# Design review: a minibinder against an Aquimarina ankyrin repeat protein

The target is an ankyrin repeat domain-containing protein from Aquimarina, and the binder is a helical miniprotein of 69 residues.

Target sequence: MNVSDNIKKLLEHLNSIDVHSVDALGETPLMKACSQNADSAVDLLIKKGANVNYYNEKSIGGPATALMLAAATNAEETVKILIENNAEIETCHKINGMTALMFAAKNNAEKALQVLLQSGANLEAKTFGLIGVGKTALILAVTENHKEIVGLLLQKGAKTKPLGAIDRKKISAAMVKWLKAKGAL

Starting design: MSLLERVEEILKDKFGMNPTDAQREFLEKNMDYIEEIYEEIKDEFGDEDIVQEKLEEYVEMIYEKLKDV

Structure prediction before any mutation:
Amino acid sequence: MNVSDNIKKLLEHLNSIDVHSVDALGETPLMKACSQNADSAVDLLIKKGANVNYYNEKSIGGPATALMLAAATNAEETVKILIENNAEIETCHKINGMTALMFAAKNNAEKALQVLLQSGANLEAKTFGLIGVGKTALILAVTENHKEIVGLLLQKGAKTKPLGAIDRKKISAAMVKWLKAKGAL
Amino acid sequence: MSLLERVEEILKDKFGMNPTDAQREFLEKNMDYIEEIYEEIKDEFGDEDIVQEKLEEYVEMIYEKLKDV
Repeated sequence: MNVSDNIKKLLEHLNSIDVHSVDALGETPLMKACSQNADSAVDLLIKKGANVNYYNEKSIGGPATALMLAAATNAEETVKILIENNAEIETCHKINGMTALMFAAKNNAEKALQVLLQSGANLEAKTFGLIGVGKTALILAVTENHKEIVGLLLQKGAKTKPLGAIDRKKISAAMVKWLKAKGAL
Repeated sequence: MSLLERVEEILKDKFGMNPTDAQREFLEKNMDYIEEIYEEIKDEFGDEDIVQEKLEEYVEMIYEKLKDV
């Protein structure tokens, strides 16, 4: 079955789908389309009345909203579509405080990160709970060694003072050197 | 012992839960996130006794979700 036939089959399925259905993992069709970076399906599901702001209460630490999923997978156009359709940008995961911006930063999702920042995502939102209190998107990107993401966050004015409190064992030597060259350490 | 086996042991020993087939499938489908959270707990706290305590806290949160599965 070629790509065109697969797209047609997907679209026929989506036209018959209950957009409010929830699977055993707590995910909606919109969330599944976002995890697959399926822009056409996302647009169609929203037009059929999918809840852009549905929160997966069964989530145990991974992305719990469509926007978090799109951010985590670097789905640039999907992030744009969700935001244009009033996705709440600052929703955080109830277990760990992770926002869509933090999921993008942790997962090295440069394109999604830029869209979120251009849409006014809070640079200074902080984690809580089991993964440590007070981690920002910048801290997550530094400890994950995502230099390009760190650069984008610094360019947007992310506060750097908290970086001085990070245990140096959690930061690569190259990242430390690079941060010092940027004046961020 | 695998992390899934440790989670199941905590569910049994601390919460009296022997997962059903559906509950085990839920755990298995979420193992990537469970592993990621566990690695972050280890990274944040380091000390094996504290890490075990935090893992048990996390498993309590999992238990609360599993009751509805």

All structures and binding changes here are predictions from a computational model, not measurements.

The binder meets the target with helices 2 and 3. Its Phe26, Asn30, Ile34, Tyr58, Ile62 and Lys65 gather around Ile60 on a target loop, while its Phe26 and Lys29 touch target Leu25. Another target loop presents Leu130 and Ile131 to both helices. Along helix 2, binder Glu36 and Glu40 form salt bridges with target Lys106, and binder Glu44 pairs with target Lys135 and Lys170.

Each mutant is built from and compared with the template, the best design so far. All mutations are in the binder.

## The target's lysines and the Ile60 loop

E40K+E44L+K54A scores far below the template, and the model cannot place it reliably. The mutations reverse the charge facing target Lys106, remove the acid paired with Lys135 and Lys170, and shorten a side chain resting on Leu130. Lost charge complementarity is a likely cause, though no mutation is tested alone.

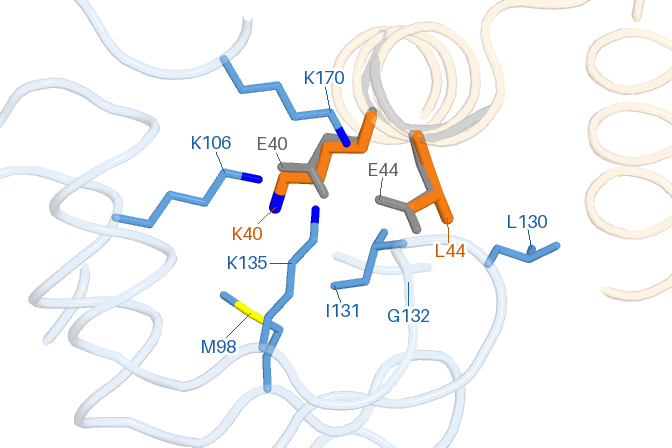
E40K+E44L overlaid on the template's pose near target Lys106, Lys135 and Lys170, with old side chains gray, new ones orange and target residues blue. Here and below, any dashes link polar atoms that lie close in one sampled model; the text counts only contacts that most of the models share.

K29I+Y33M+K65E+D68W also ranks far lower, with no dependable binding geometry. In the template, binder Lys65 hydrogen-bonds to the backbone of target Glu57 and lies against target Lys58 and Ile60. Glutamate cannot donate that bond, which may matter, as may replacing the binder's Tyr33 ring beside target Gly62 and Pro63.

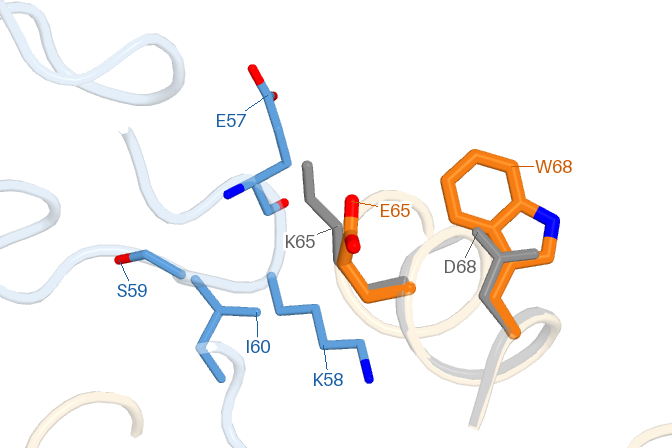
K65E+D68W overlaid on the template's pose, beside target Glu57 through Ile60.

M1S+N30Q leaves predicted binding essentially unchanged and is not kept. Binder position 1 has no stable contact either way. The longer Gln30 keeps target Ile60 and reaches Leu25, while binder Glu44 slips off target Gly132.

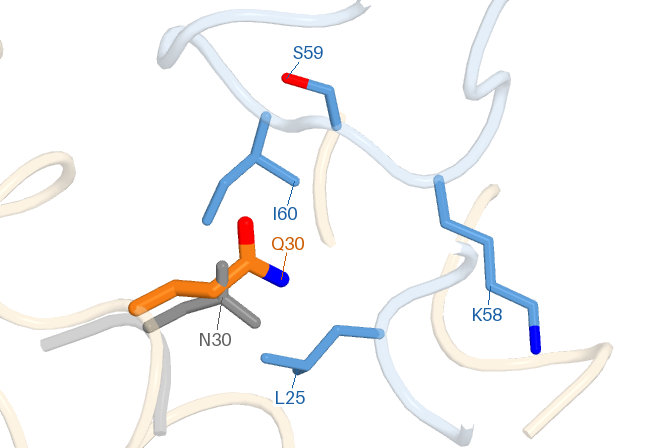
N30Q with target Leu25 and Ile60.

With F26Y+N30D+E40L+K54R, predicted binding is greatly reduced and the pose becomes uncertain. A hydroxyl and a negative charge arrive at positions that touched target Ile60, and leucine cannot keep the salt bridge to target Lys106. Either burying polar groups or losing that pairing could be costly.

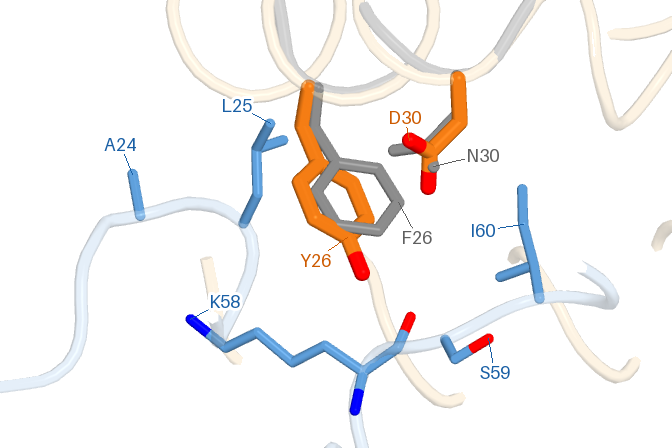
F26Y+N30D overlaid on the template's pose, near target Leu25, Lys58 and Ile60.

## Across the Ile60 and Leu130 loops

I37F+Y58V ranks far below the template and has no reliable pose. Binder Tyr58 spanned the two target loops, hydrogen-bonding to the Ile60 backbone and leaning on Leu130. Valine lacks both the reach and the hydroxyl. Phenylalanine may also be too bulky where binder Ile37 met target Ile131.

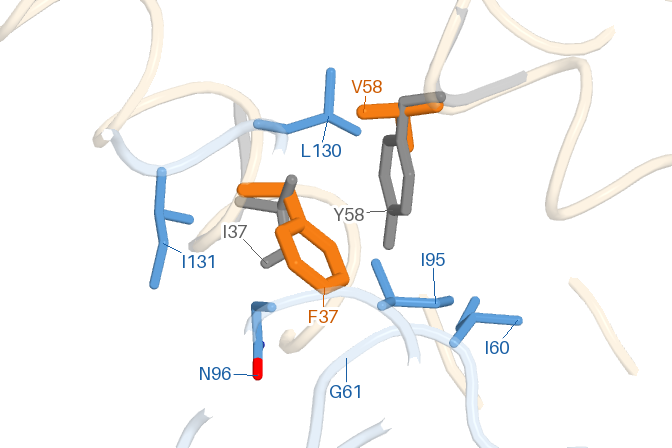
I37F+Y58V overlaid on the template's pose, among target Ile60, Leu130 and Ile131.

Y33H+I34R+E40I+F45L scores much lower, leaving the model unsure how it sits. Arginine puts a charge where binder Ile34 made a hydrophobic contact with target Ile60, and the acid at binder position 40 is again removed. Both are plausible liabilities.

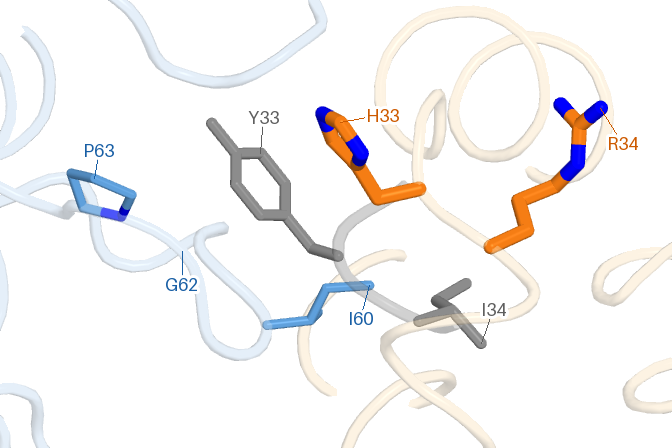
Y33H+I34R overlaid on the template's pose, by target Ile60, Gly62 and Pro63.

For E36I+E57L+M61G+K65R, predicted binding is sharply reduced, and the new contacts cannot be trusted. Glycine removes the side chain that covered target Ile95 and Leu130 and may loosen helix 3. The binder also gives up the Glu36 salt bridge, and arginine may fit poorly in place of its Lys65.

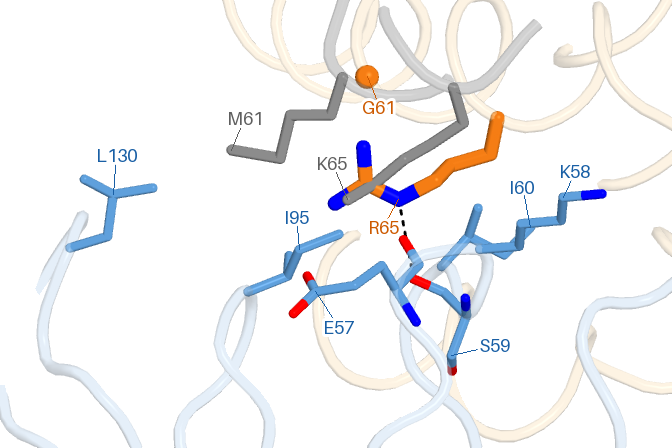
K65R+M61G with target Glu57, Ile60, Ile95 and Leu130.

N30S+E44P+K54G+K65S likewise ranks far lower, without a convincing pose. Proline and glycine both tend to destabilize helices. Proline also removes the acid facing target Lys135 and Lys170, and binder Ser65 is probably too short to reach the backbone of target Glu57.

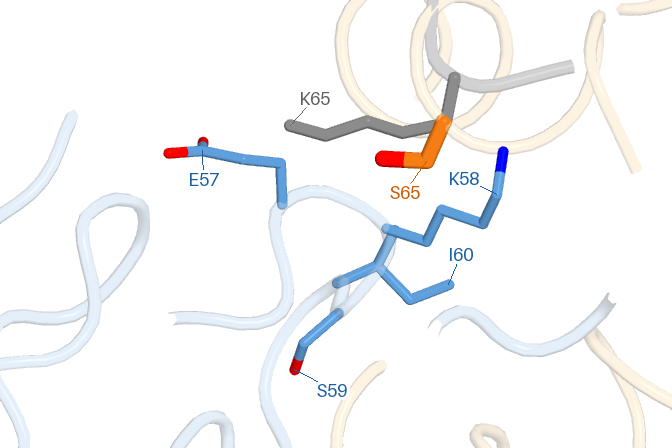
K65S beside target Glu57 through Ile60.

## Target Leu25 and the backbone around Leu130

K29L+F45Y+E48D scores about level with the template, which stays in place. Binder Leu29 touches target Leu25 as the lysine did, and binder position 48 makes no lasting contact. Where Phe45 only grazed target Leu130, the tyrosine hydrogen-bonds to its backbone, but the combination yields no net gain.

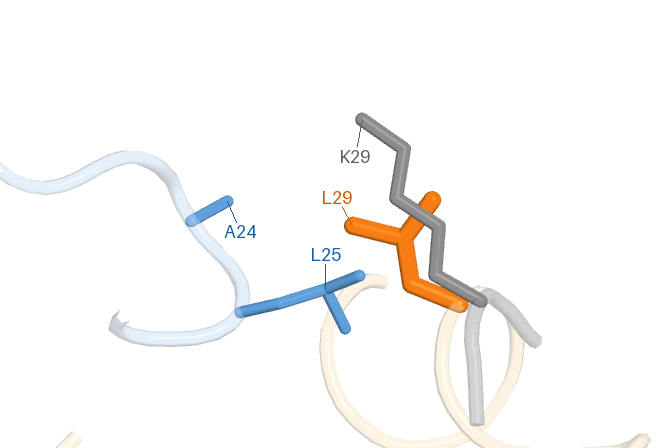
K29L next to target Ala24 and Leu25.

K29I+E44R+E57L+D68L ranks lower. Binder Arg44 exchanges the salt bridges to target Lys135 and Lys170 for hydrogen bonds to the backbone of Gly129 and Leu130. Binder positions 57 and 61 lose contact with target Leu130, and binder Glu40 loses its bridge to Lys106. New contacts, from binder Asp43 to target Lys170 and binder Leu68 to target Lys58, apparently do not compensate.

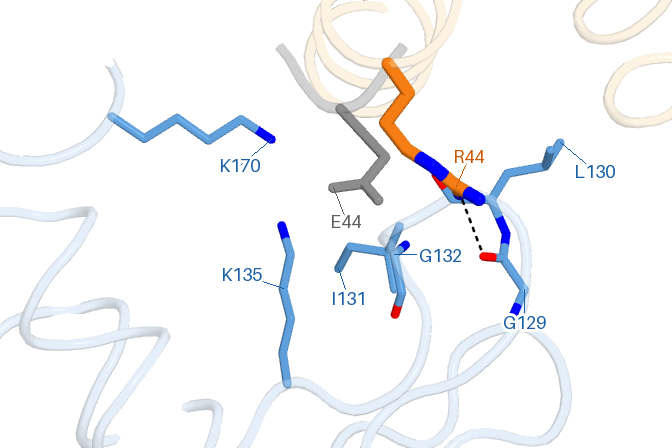
E44R with target Gly129, Leu130, Lys135 and Lys170.

## Around target Lys106

Y33D+E40D improves predicted binding and becomes the template. Binder Asp40 keeps the salt bridge to target Lys106 and the contact with Ile131, and it remains near the like charge of target Glu144. Binder Glu36 now also rests against Lys106. Asp33 only brushes target Gly62, suggesting that the binder can spare the tyrosine's packing there. The contacts do not show which mutation supplies the gain.

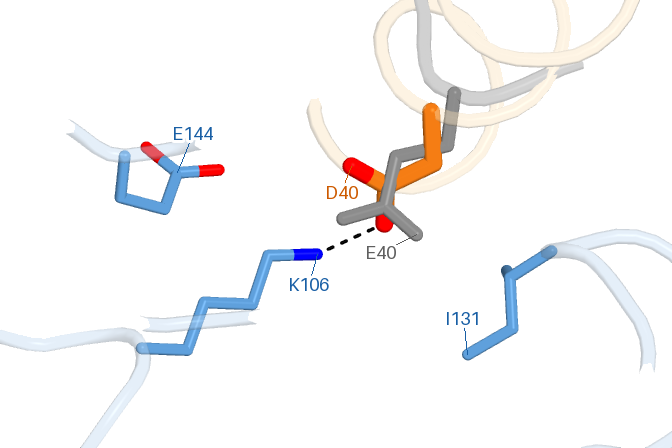
E40D with target Lys106, Ile131 and Glu144.

E36Y+D40W+K65M scores far below this new template and cannot be placed with confidence. Bulky aromatics replace the acids facing target Lys106, while methionine keeps much of lysine's length but cannot donate a hydrogen bond to the backbone of target Glu57. Hydrophobic bulk seems a poor substitute for this set of polar contacts.

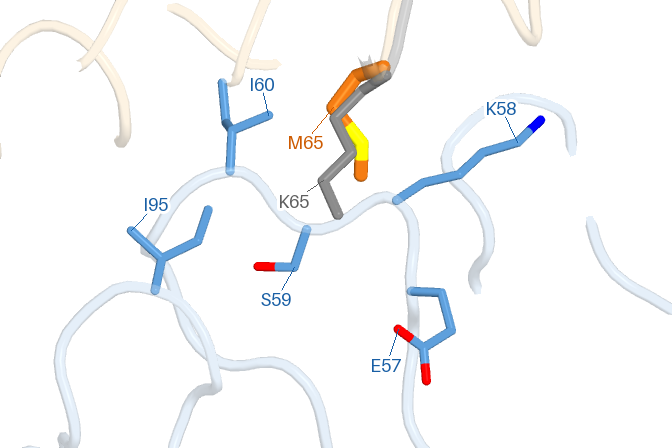
K65M overlaid on the template's pose, near target Glu57, Lys58 and Ile60.

## Target Ile95 and the surrounding loops

E28L+N30S+M61Y ranks higher, and all three mutations are carried forward. Binder Met61 lay against target Ile95 and Leu130. Tyr61 instead contacts Ile95 and Ile60 and hydrogen-bonds to the backbone of target Ser59, while binder Tyr58 now reaches Ile95 too. Binder Ser30 stays on Ile60, and Leu28 has no steady target contact. The tyrosine, offering a ring for packing and a hydroxyl for exposed backbone, is a plausible contributor, but its effect is not isolated.

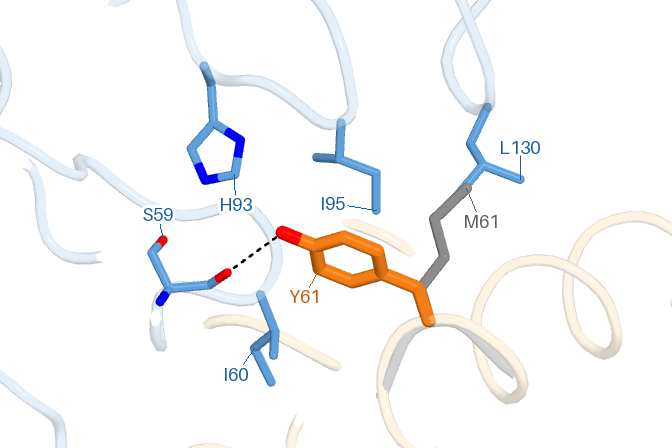
M61Y with target Ser59, Ile60 and Ile95.

Predicted binding is heavily reduced by I41Y+E44K+E57D, and no clear pose emerges. Binder Lys44 would face target Lys135 and Lys170, probably turning attraction into repulsion. The other mutations reshape the surface beside target Leu130, enlarging one side chain and shortening another.

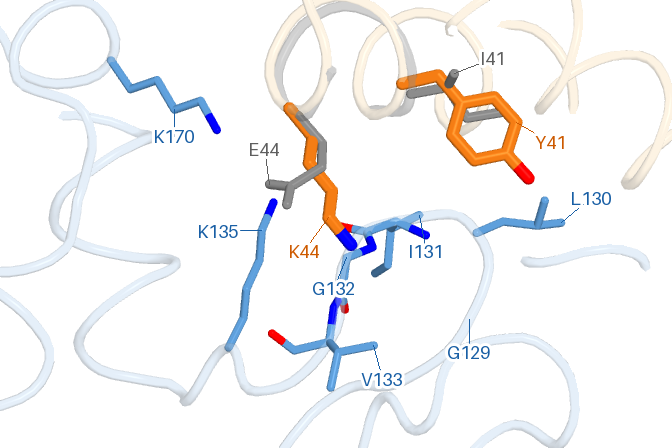
E44K+I41Y overlaid on the template's pose, near target Leu130, Lys135 and Lys170.

K29L+D32G+E36L+F45Y scores above the template and replaces it. Binder Tyr45 again gains a hydrogen bond to the backbone of target Leu130, and Leu29 stays against target Leu25. Binder Gly32 and Leu36 make no stable contact, so the Glu36 salt bridge appears dispensable while Asp40 pairs with target Lys106. Since K29L and F45Y brought no gain earlier alongside E48D, the benefit may depend on the other mutations or on the changed template.

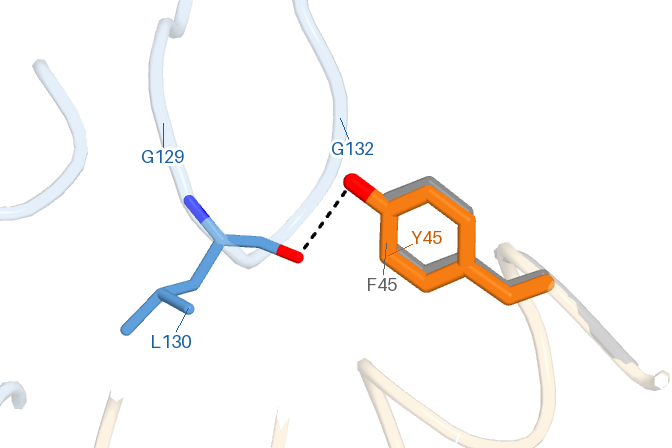
F45Y with target Gly129, Leu130 and Gly132.

L29D+E57K+I62T+K65R ranks much lower, with its placement unresolved. Aspartate brings a charge to hydrophobic target Leu25, threonine adds polarity near Ile60, and the charge beside Leu130 is reversed. Arginine may also fail to reproduce the hydrogen bond that binder Lys65 makes to the target backbone.

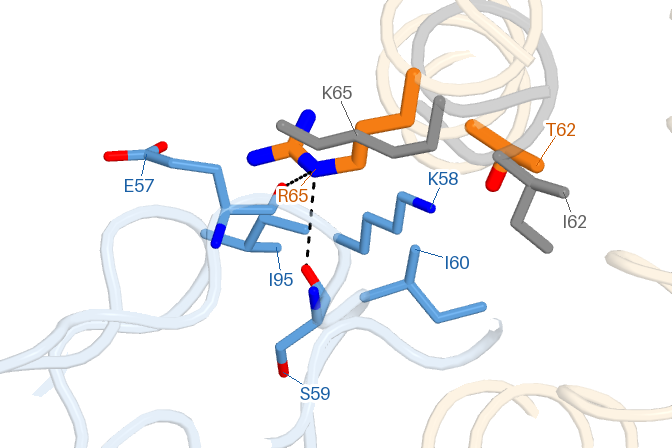
K65R+I62T overlaid on the template's pose, by target Glu57, Ile60 and Ile95.

## The whole interface

The best design combines Y33D+E40D, E28L+N30S+M61Y and K29L+D32G+E36L+F45Y. It ranks far above the starting design, and its interface is predicted with confidence.

Final design: MSLLERVEEILKDKFGMNPTDAQREFLLLSMGDIELIYEDIKDEYGDEDIVQEKLEEYVEYIYEKLKDV

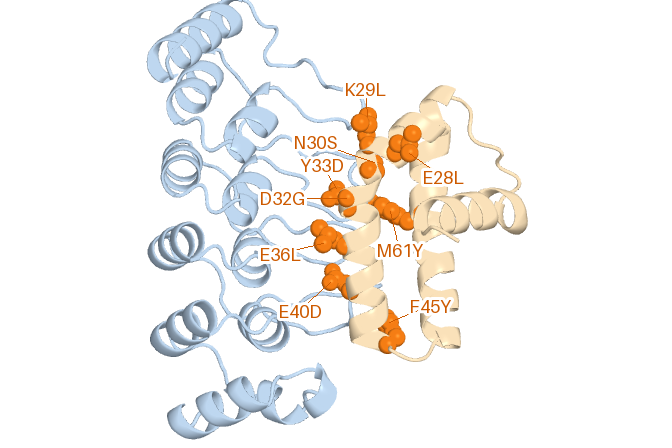
The final complex, with the target pale blue, the binder pale orange and side chains that differ from the start as orange spheres.

The predictions favor a binder that covers the target's hydrophobic loop residues while hydrogen-bonding to the nearby backbone. Binder Phe26, Leu29, Ser30 and Ile34 provide an uncharged surface for target Leu25 and Ile60. Tyrosines at binder positions 45, 58 and 61 reach the backbones of target Leu130, Ile60 and Ser59, respectively, and binder Lys65 reaches that of target Glu57. The model also prefers acids opposite the target's lysines: binder Asp40 for Lys106, and binder Glu44 for Lys135 and Lys170. Binder positions 29, 30, 33 and 36 allow some variation.

The predictions argue against removing the acid at binder position 40 or 44, replacing Lys65, shrinking position 58 or 61, and putting charges at positions 30 or 34 against target Ile60. Every mutant with such a change scores lower, although each also carries other mutations, so these cautions remain inferences.